# Mutations at the interface of a minibinder and a G domain-containing protein

The target was a G domain-containing protein from Halanaerobiales.

Target sequence: MTDCLVTGMPNVGKTCFVINFAEYLGLDRLKLSIKQPAGYTSIRSYSVTEAREQLVSPESNFTDSVQSIDIEIPSGKVIKKLKIIDSCGLGDGIHPEYEVRLAMATTIRLIKNSDLILHIIDLTQLNMNSDELLQSVDKMIMNYASLEKNYAILANKVDLKTVKDRVNLLKNVINDKVIIPISALYKYGFKEVKKLVLSYV

Starting binder sequence: MKEELVRLIRRLLRRARRAVGNPKKVFDILVEIYEALQELARLIDEDDEYYEKLDELFEDPNSVVEKASEAKKRRR

The two are predicted to dock like this:
Amino acid sequence: MTDCLVTGMPNVGKTCFVINFAEYLGLDRLKLSIKQPAGYTSIRSYSVTEAREQLVSPESNFTDSVQSIDIEIPSGKVIKKLKIIDSCGLGDGIHPEYEVRLAMATTIRLIKNSDLILHIIDLTQLNMNSDELLQSVDKMIMNYASLEKNYAILANKVDLKTVKDRVNLLKNVINDKVIIPISALYKYGFKEVKKLVLSYV
Amino acid sequence: MKEELVRLIRRLLRRARRAVGNPKKVFDILVEIYEALQELARLIDEDDEYYEKLDELFEDPNSVVEKASEAKKRRR
Repeated sequence: MTDCLVTGMPNVGKTCFVINFAEYLGLDRLKLSIKQPAGYTSIRSYSVTEAREQLVSPESNFTDSVQSIDIEIPSGKVIKKLKIIDSCGLGDGIHPEYEVRLAMATTIRLIKNSDLILHIIDLTQLNMNSDELLQSVDKMIMNYASLEKNYAILANKVDLKTVKDRVNLLKNVINDKVIIPISALYKYGFKEVKKLVLSYV
Repeated sequence: MKEELVRLIRRLLRRARRAVGNPKKVFDILVEIYEALQELARLIDEDDEYYEKLDELFEDPNSVVEKASEAKKRRR
């Protein structure tokens, strides 16, 4: 089974990507591993519609609870297995840098246990005042993951006109990594993401 | 317990610095460092004397990762 970690800063579209990518791969129901308040993990089944409704619910802790999605992809006479591990909750915006630091140990452990790292970066959140463009947490994730893991950046929100030049800027700054422009909302770029993911399965 | 974790993290940082030419070894040591940092963070809160020390300790591994990443690039 190939474990694929989806990680990134808060509010970059991680859970939206995971749900819509699973739908793109042909799933209409999602088998989710959900961390319960008592500490154990349960497996719950959601339709894609139900999962999307949980994303927008004001009363839902769905994003904080989802740990993984198991996906089976037929490839000839074998079934290729993919687990998309969603790196949940890196902060709520009040103390985002502190909360990200506390969550980094969990993120590093997930990176260690994964075969492919898909790092979602929101192009609207790039630090345009820095030559490095990346926020400090994104730089840490990139550096740790690329030491020993297969790693790609998913540059999200290319559907927004305000970021049309930022993909090229990012590729110039980070010229030794795979960068795939995507829109998690509209499923743009998902063909290239699928091609990448299947190359490691 | 807190002080023992700080000493452990600093020992691990020294080991990682010596291993920067071996990215796999650095990565394994960094996992240990961040596990110890997470444990230390669980033991302290914002008004604990160790809070500022925690903040310092989170920055040290970044320097090691940067050096290991540079060493990996030069071997190409």

Binding was never measured, and all structures and outcomes described here are computational predictions.

## Aromatic residues of helix 2 and the C-terminal part of helix 3

The first design combined F27→A and Y34→A in the binder's helix 2, and was predicted to be very harmful. In the starting binder, F27 lay against target I111, K112, Y144, L147 and K149, while Y34 touched M104, A105 and I108 and hydrogen-bonded to Y144. With both rings removed, the binder could not be placed reliably. The pair probably supplied much of the buried hydrophobic surface, although their separate shares were unresolved. The starting binder remained the parent, meaning the best design so far, from which each new design was made and against which it was judged.

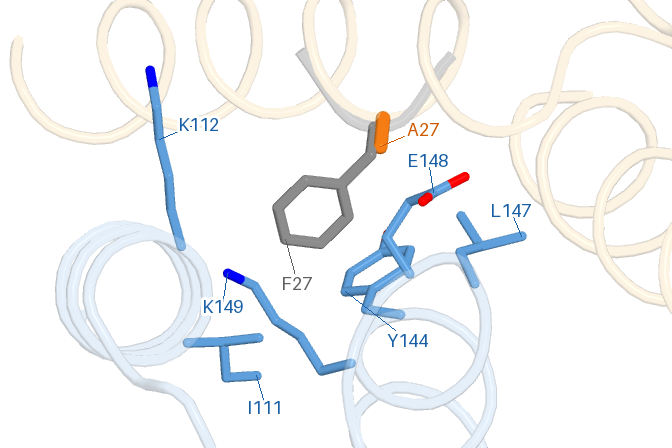
F27→A laid onto the parent's pose near target I111, K112, Y144 and L147, with the old side chain gray, the new one orange and target residues blue. Here and below, any dashes link polar atoms that lie close in one sampled model; the text counts only contacts that most of the models share.

K73→R, near the binder's C-terminus, was predicted to be harmless but brought no gain, so lysine stayed. K73 formed a salt bridge with D176 in a target loop, whereas arginine only grazed that residue. A well-formed bridge therefore seemed dispensable, at least when the positive charge was retained.

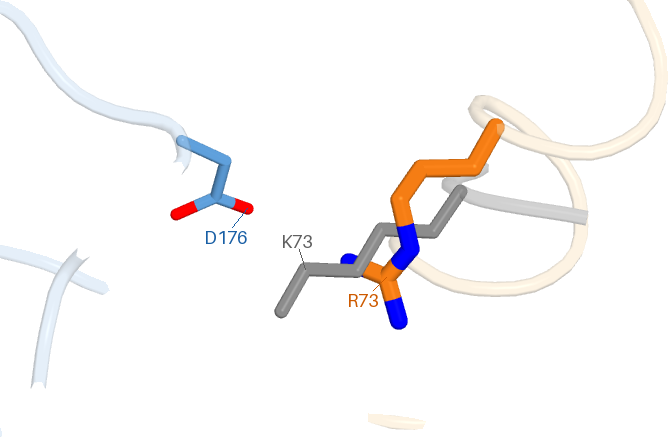
K73→R beside target D176.

The prediction for S69→L, in helix 3, was helpful, and this design became the parent. Serine had scarcely reached target L147, but leucine rested against N143, S146 and L147. Binder V65 also gained contact with L147, while L30 lost contact with Y144. The larger, nonpolar side chain probably covered a part of the target helix that serine had left exposed.

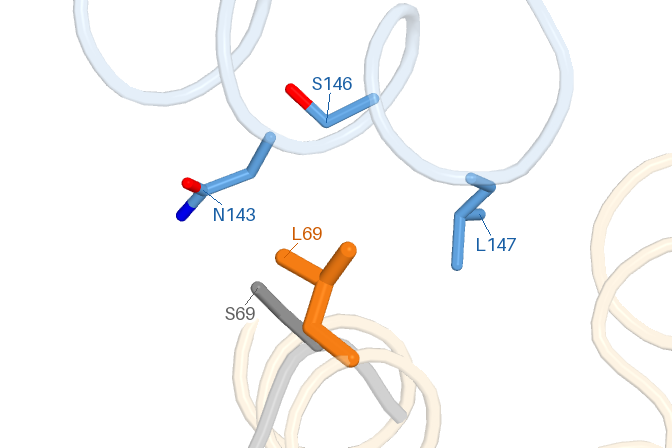
S69→L with target N143, S146 and L147.

Reversing a charge in the same helix, E66→K, was predicted to be severely harmful and was discarded. The glutamate had paired with target K139, and the mutant yielded no dependable model of the complex. Repulsion between the two lysines was a plausible cause, so the result may reflect the added positive charge as much as the missing salt bridge.

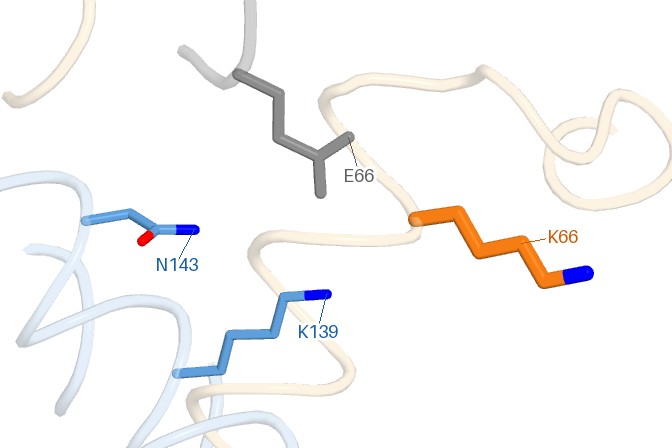
E66→K laid onto the parent's pose near target K139 and N143.

L69→Y was predicted to be harmful, and leucine was retained. Tyrosine kept the contact with target S146 and made hydrogen bonds to D176 and K177, but gave up N143 and L147. Elsewhere, binder V31 met I108 and K72 packed against L147, while N62 lost its hydrogen bond to Y144. The new polar bonds apparently did not compensate for leucine's closer fit against the target helix.

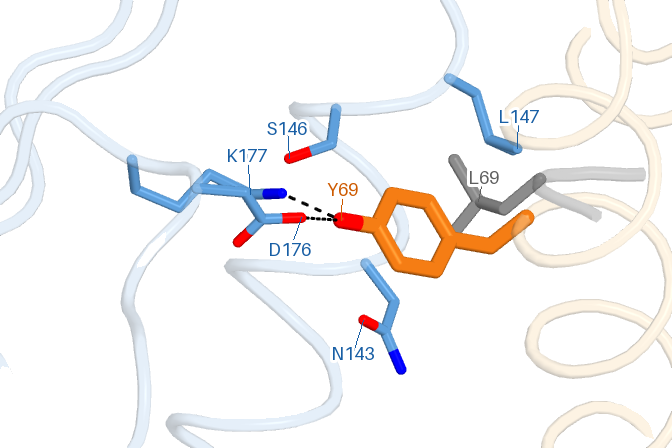
L69→Y among target N143, S146, L147, D176 and K177.

## Charged positions and their neighbors

Together, P23→L and E35→A in helix 2 were predicted to be harmful and were not kept. Leucine touched target L147 just as proline had, but alanine could not replace the salt bridge from E35 to target R109. Binder K72 also lost its hydrogen bond to the L147 backbone. The missing charge pair offered a ready explanation, although a cost from replacing proline at the start of the helix could not be excluded.

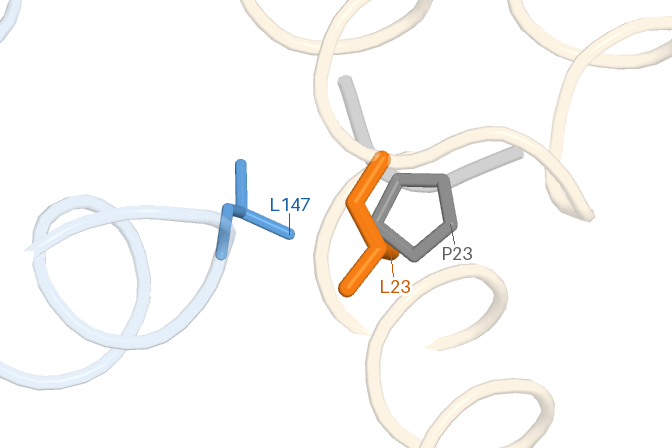
P23→L beside target L147.

A design carrying D55→L and L69→F, both in helix 3, was also harmful in the prediction and left the parent unchanged. Position 55 exchanged a salt bridge with target R101 for nonpolar contact with Y98. Phenylalanine at 69 retained S146 and L147 but not N143, and binder F27 lost contact with L147. Either mutation could have been responsible, though both aromatic residues tried at 69 had now failed to maintain the N143 contact.

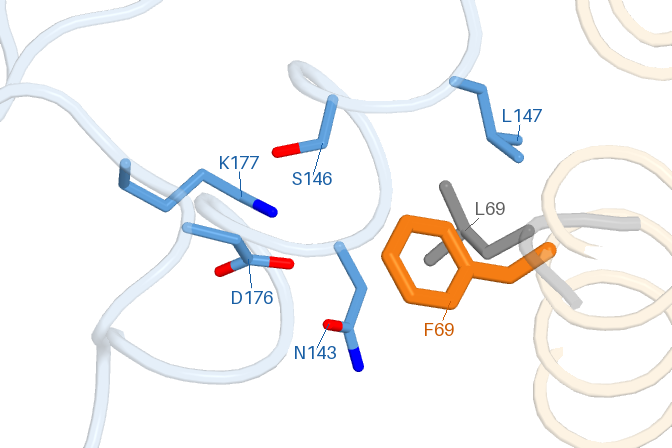
L69→F among target N143, S146, L147, D176 and K177.

Replacing two binder lysines, K24→E and K73→L, was predicted to be harmful, so both lysines stayed. K24 had lain against target E148, which the new glutamate hardly reached, and L73 found no lasting partner in place of D176. New contacts from binder P23 to E148, M58's predecessor F58 to L102, and K72 to L147 did not offset this. Each mutation removed a positive charge facing an acidic loop residue, which may have made the electrostatics less favorable.

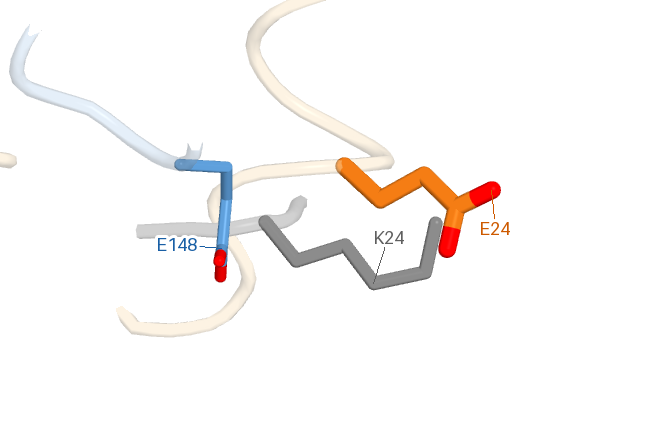
K24→E beside target E148.

For V31→Q, in helix 2, the predicted effect was strongly harmful, and the mutation was dropped. Valine had sat against target K112, and in the starting binder against I108 as well. With glutamine, no trustworthy binding arrangement emerged. A longer, polar side chain probably fitted poorly in a space suited to a compact hydrophobic one.

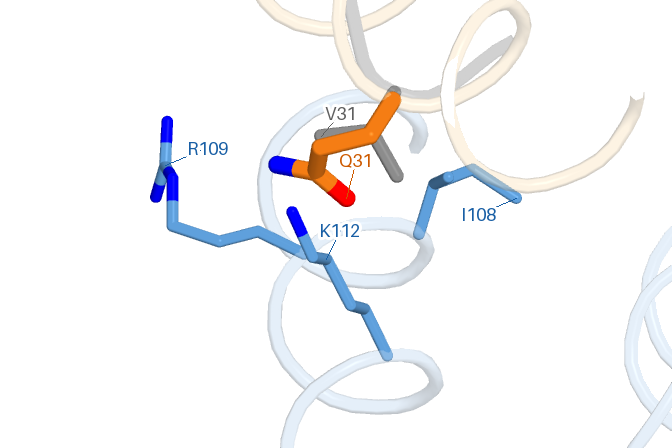
V31→Q laid onto the parent's pose near target I108, R109 and K112.

K73→P was predicted to be harmful and was likewise rejected. The salt bridge to target D176 disappeared, and proline made no persistent contact of its own. Since arginine had been tolerated with little direct contact, the cost may have come from losing the positive charge or from proline's disruption of the end of helix 3.

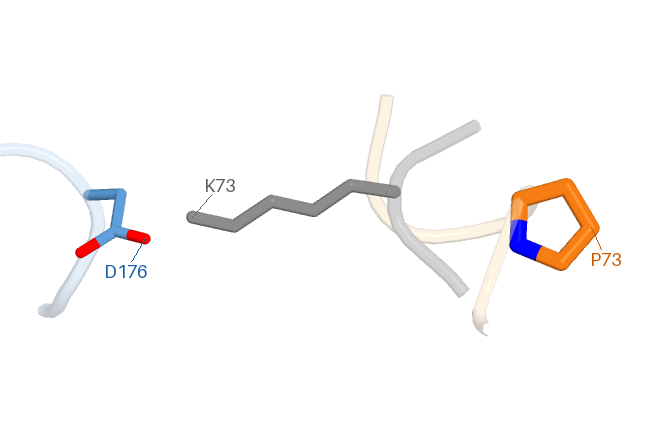
K73→P near target D176.

## The surface spanning target Y98 to L147

Y34→W was predicted to be helpful and was carried forward in a new parent. In the preceding parent, tyrosine contacted target A105, I108 and Y144 and hydrogen-bonded to Y144. Tryptophan preserved all of these interactions and extended to R101, M104 and M140, while binder L30 regained contact with Y144. The broader indole ring appeared to fill the space between the target helices more completely, while still offering a hydrogen-bond donor.

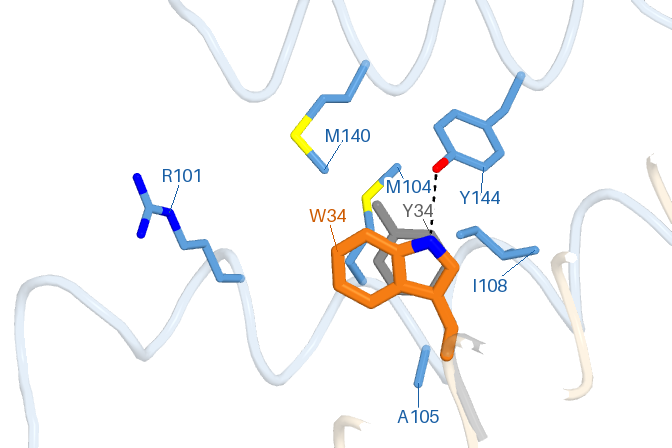
Y34→W among target R101, M104, A105, I108, M140 and Y144.

The pairing of D55→Q with P61→F in helix 3 was predicted to be highly harmful and was set aside. In the parent, D55 formed a salt bridge with target R101, and P61 only brushed Y144. The mutant had no credible bound arrangement in which to examine new contacts. Neutralizing the aspartate, adding a bulky ring or altering the backbone by removing proline could each have contributed.

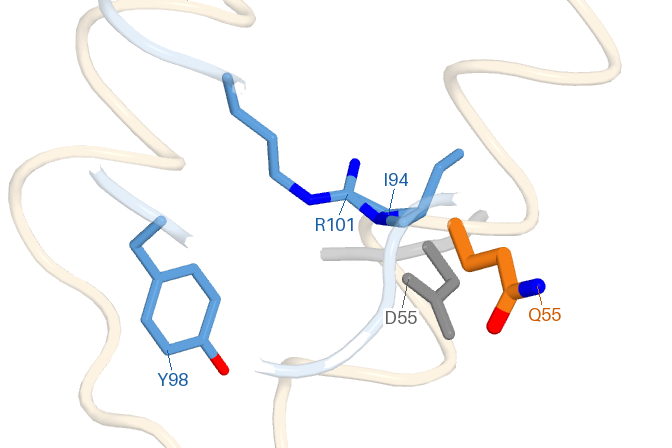
D55→Q near target I94, Y98 and R101.

On its own, P23→A was predicted to be harmless, with no clear benefit, and proline was kept. Proline had been in only marginal contact with target L147 and E148, whereas alanine settled against L147. Binder F27 gained contact with E148, and L54 lost contact with Y98. Proline was thus not required here, and the small shifts seemed to balance out.

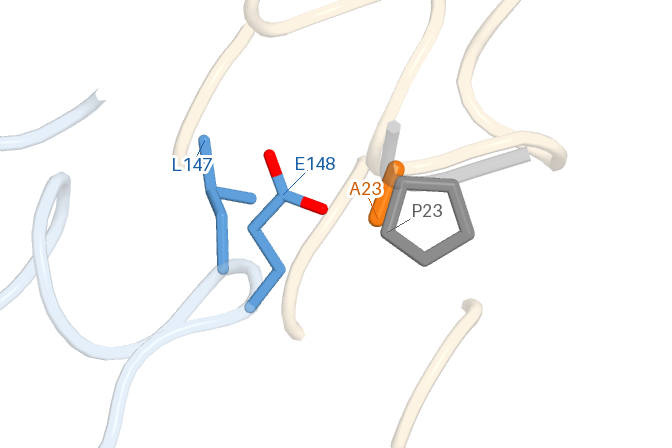
P23→A beside target L147 and E148.

When P23→R was combined with F58→N, the predicted effect was harmful, and the parent stood. Arginine lay against target L147, but asparagine in helix 3 kept neither of the contacts that F58 made with Y98 and R101. Binder Y51 and L54 also left Y98. Binder A41 moved from L102 to R101, Q38 reached L102, and Y50 reached R101. The loss of packing around Y98 suggested that position 58 needed a sizeable nonpolar residue, although the arginine's effect was not isolated.

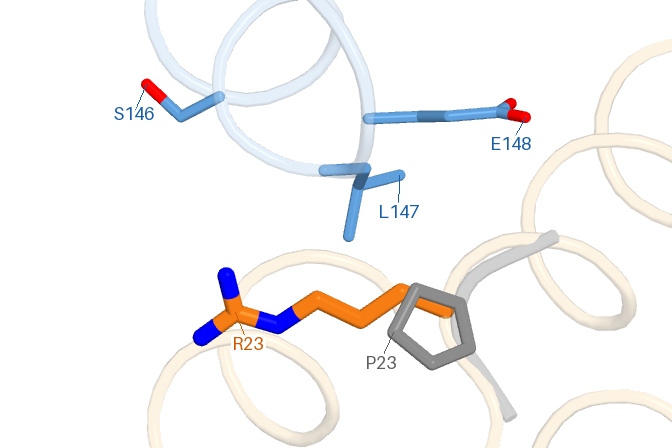
P23→R near target S146, L147 and E148.

Shortening a helix 3 side chain with V65→A was predicted to be harmful, so valine remained. It had contacted target N143, Y144 and L147, and of these alanine reached only Y144. Binder Q38 also lost a hydrogen bond to the L102 backbone. Valine's methyl groups probably filled space on the same target patch that L69 covered.

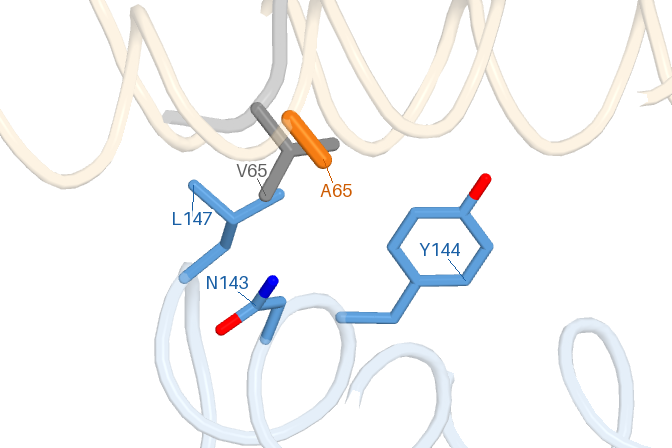
V65→A with target N143, Y144 and L147.

F27→L together with F58→M was predicted to be helpful, and both mutations were adopted. L27 kept contact with target I108, K112 and L147, relinquished I111 and Y144, and gained E148. M58 retained Y98 and R101 and added L102. Binder L30 and V31 both came against I108, and A41 formed a backbone hydrogen bond with H95, although Q38 lost its bond to the L102 backbone. Smaller or more flexible hydrophobic side chains may have let the helices seat more closely, but neither mutation could be credited alone.

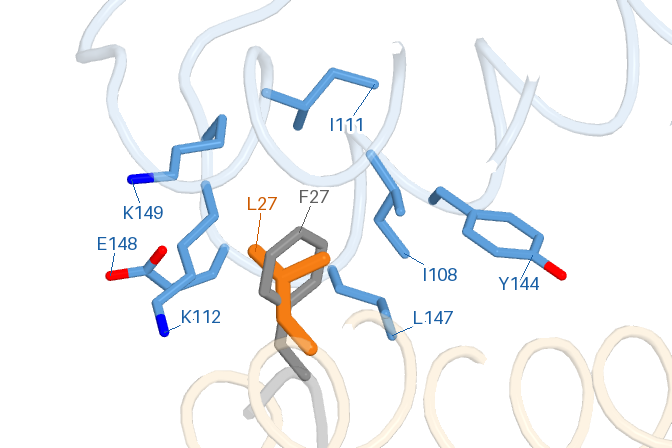
F27→L among target I108, K112, Y144, L147 and E148.

## The interface as a whole

This last design was the best overall. It carried F27→L, Y34→W, F58→M and S69→L, had a confidently modelled interface, and was predicted to be a large improvement on the starting binder.

Final binder sequence: MKEELVRLIRRLLRRARRAVGNPKKVLDILVEIWEALQELARLIDEDDEYYEKLDELMEDPNSVVEKALEAKKRRR

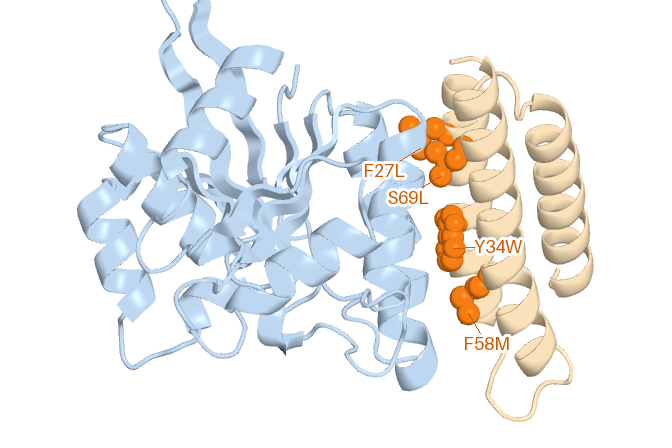
The final complex, with the target pale blue, the binder pale orange and the side chains that differ from the start shown as orange spheres.

The predictions favored a hydrophobic center built on binder helices 2 and 3. Position 34 did best with a broad aromatic ring, tryptophan, spanning target M104, I108, M140 and Y144. Compact valines suited position 31, against I108 and K112, and position 65, against Y144 and L147. Leucine at 69 covered N143, S146 and L147 better than serine or tyrosine. Positions 27 and 58 appeared to need substantial nonpolar side chains but not rings, since leucine and methionine together improved on two phenylalanines.

Around this center, the predictions favored complementary charges: acidic binder residues at 35 and 55 facing target R109 and R101, and basic residues at 24 and 73 near E148 and D176. The evidence for 24, 35 and 55 came only from paired mutations. Glutamate was strongly preferred to lysine at 66, although its salt bridge with K139 was not among the final design's contacts. The changes to avoid were lysine at 66, glutamine at 31, alanine at 65, tyrosine at 69, proline at 73, and the reduction of both 27 and 34 to alanine.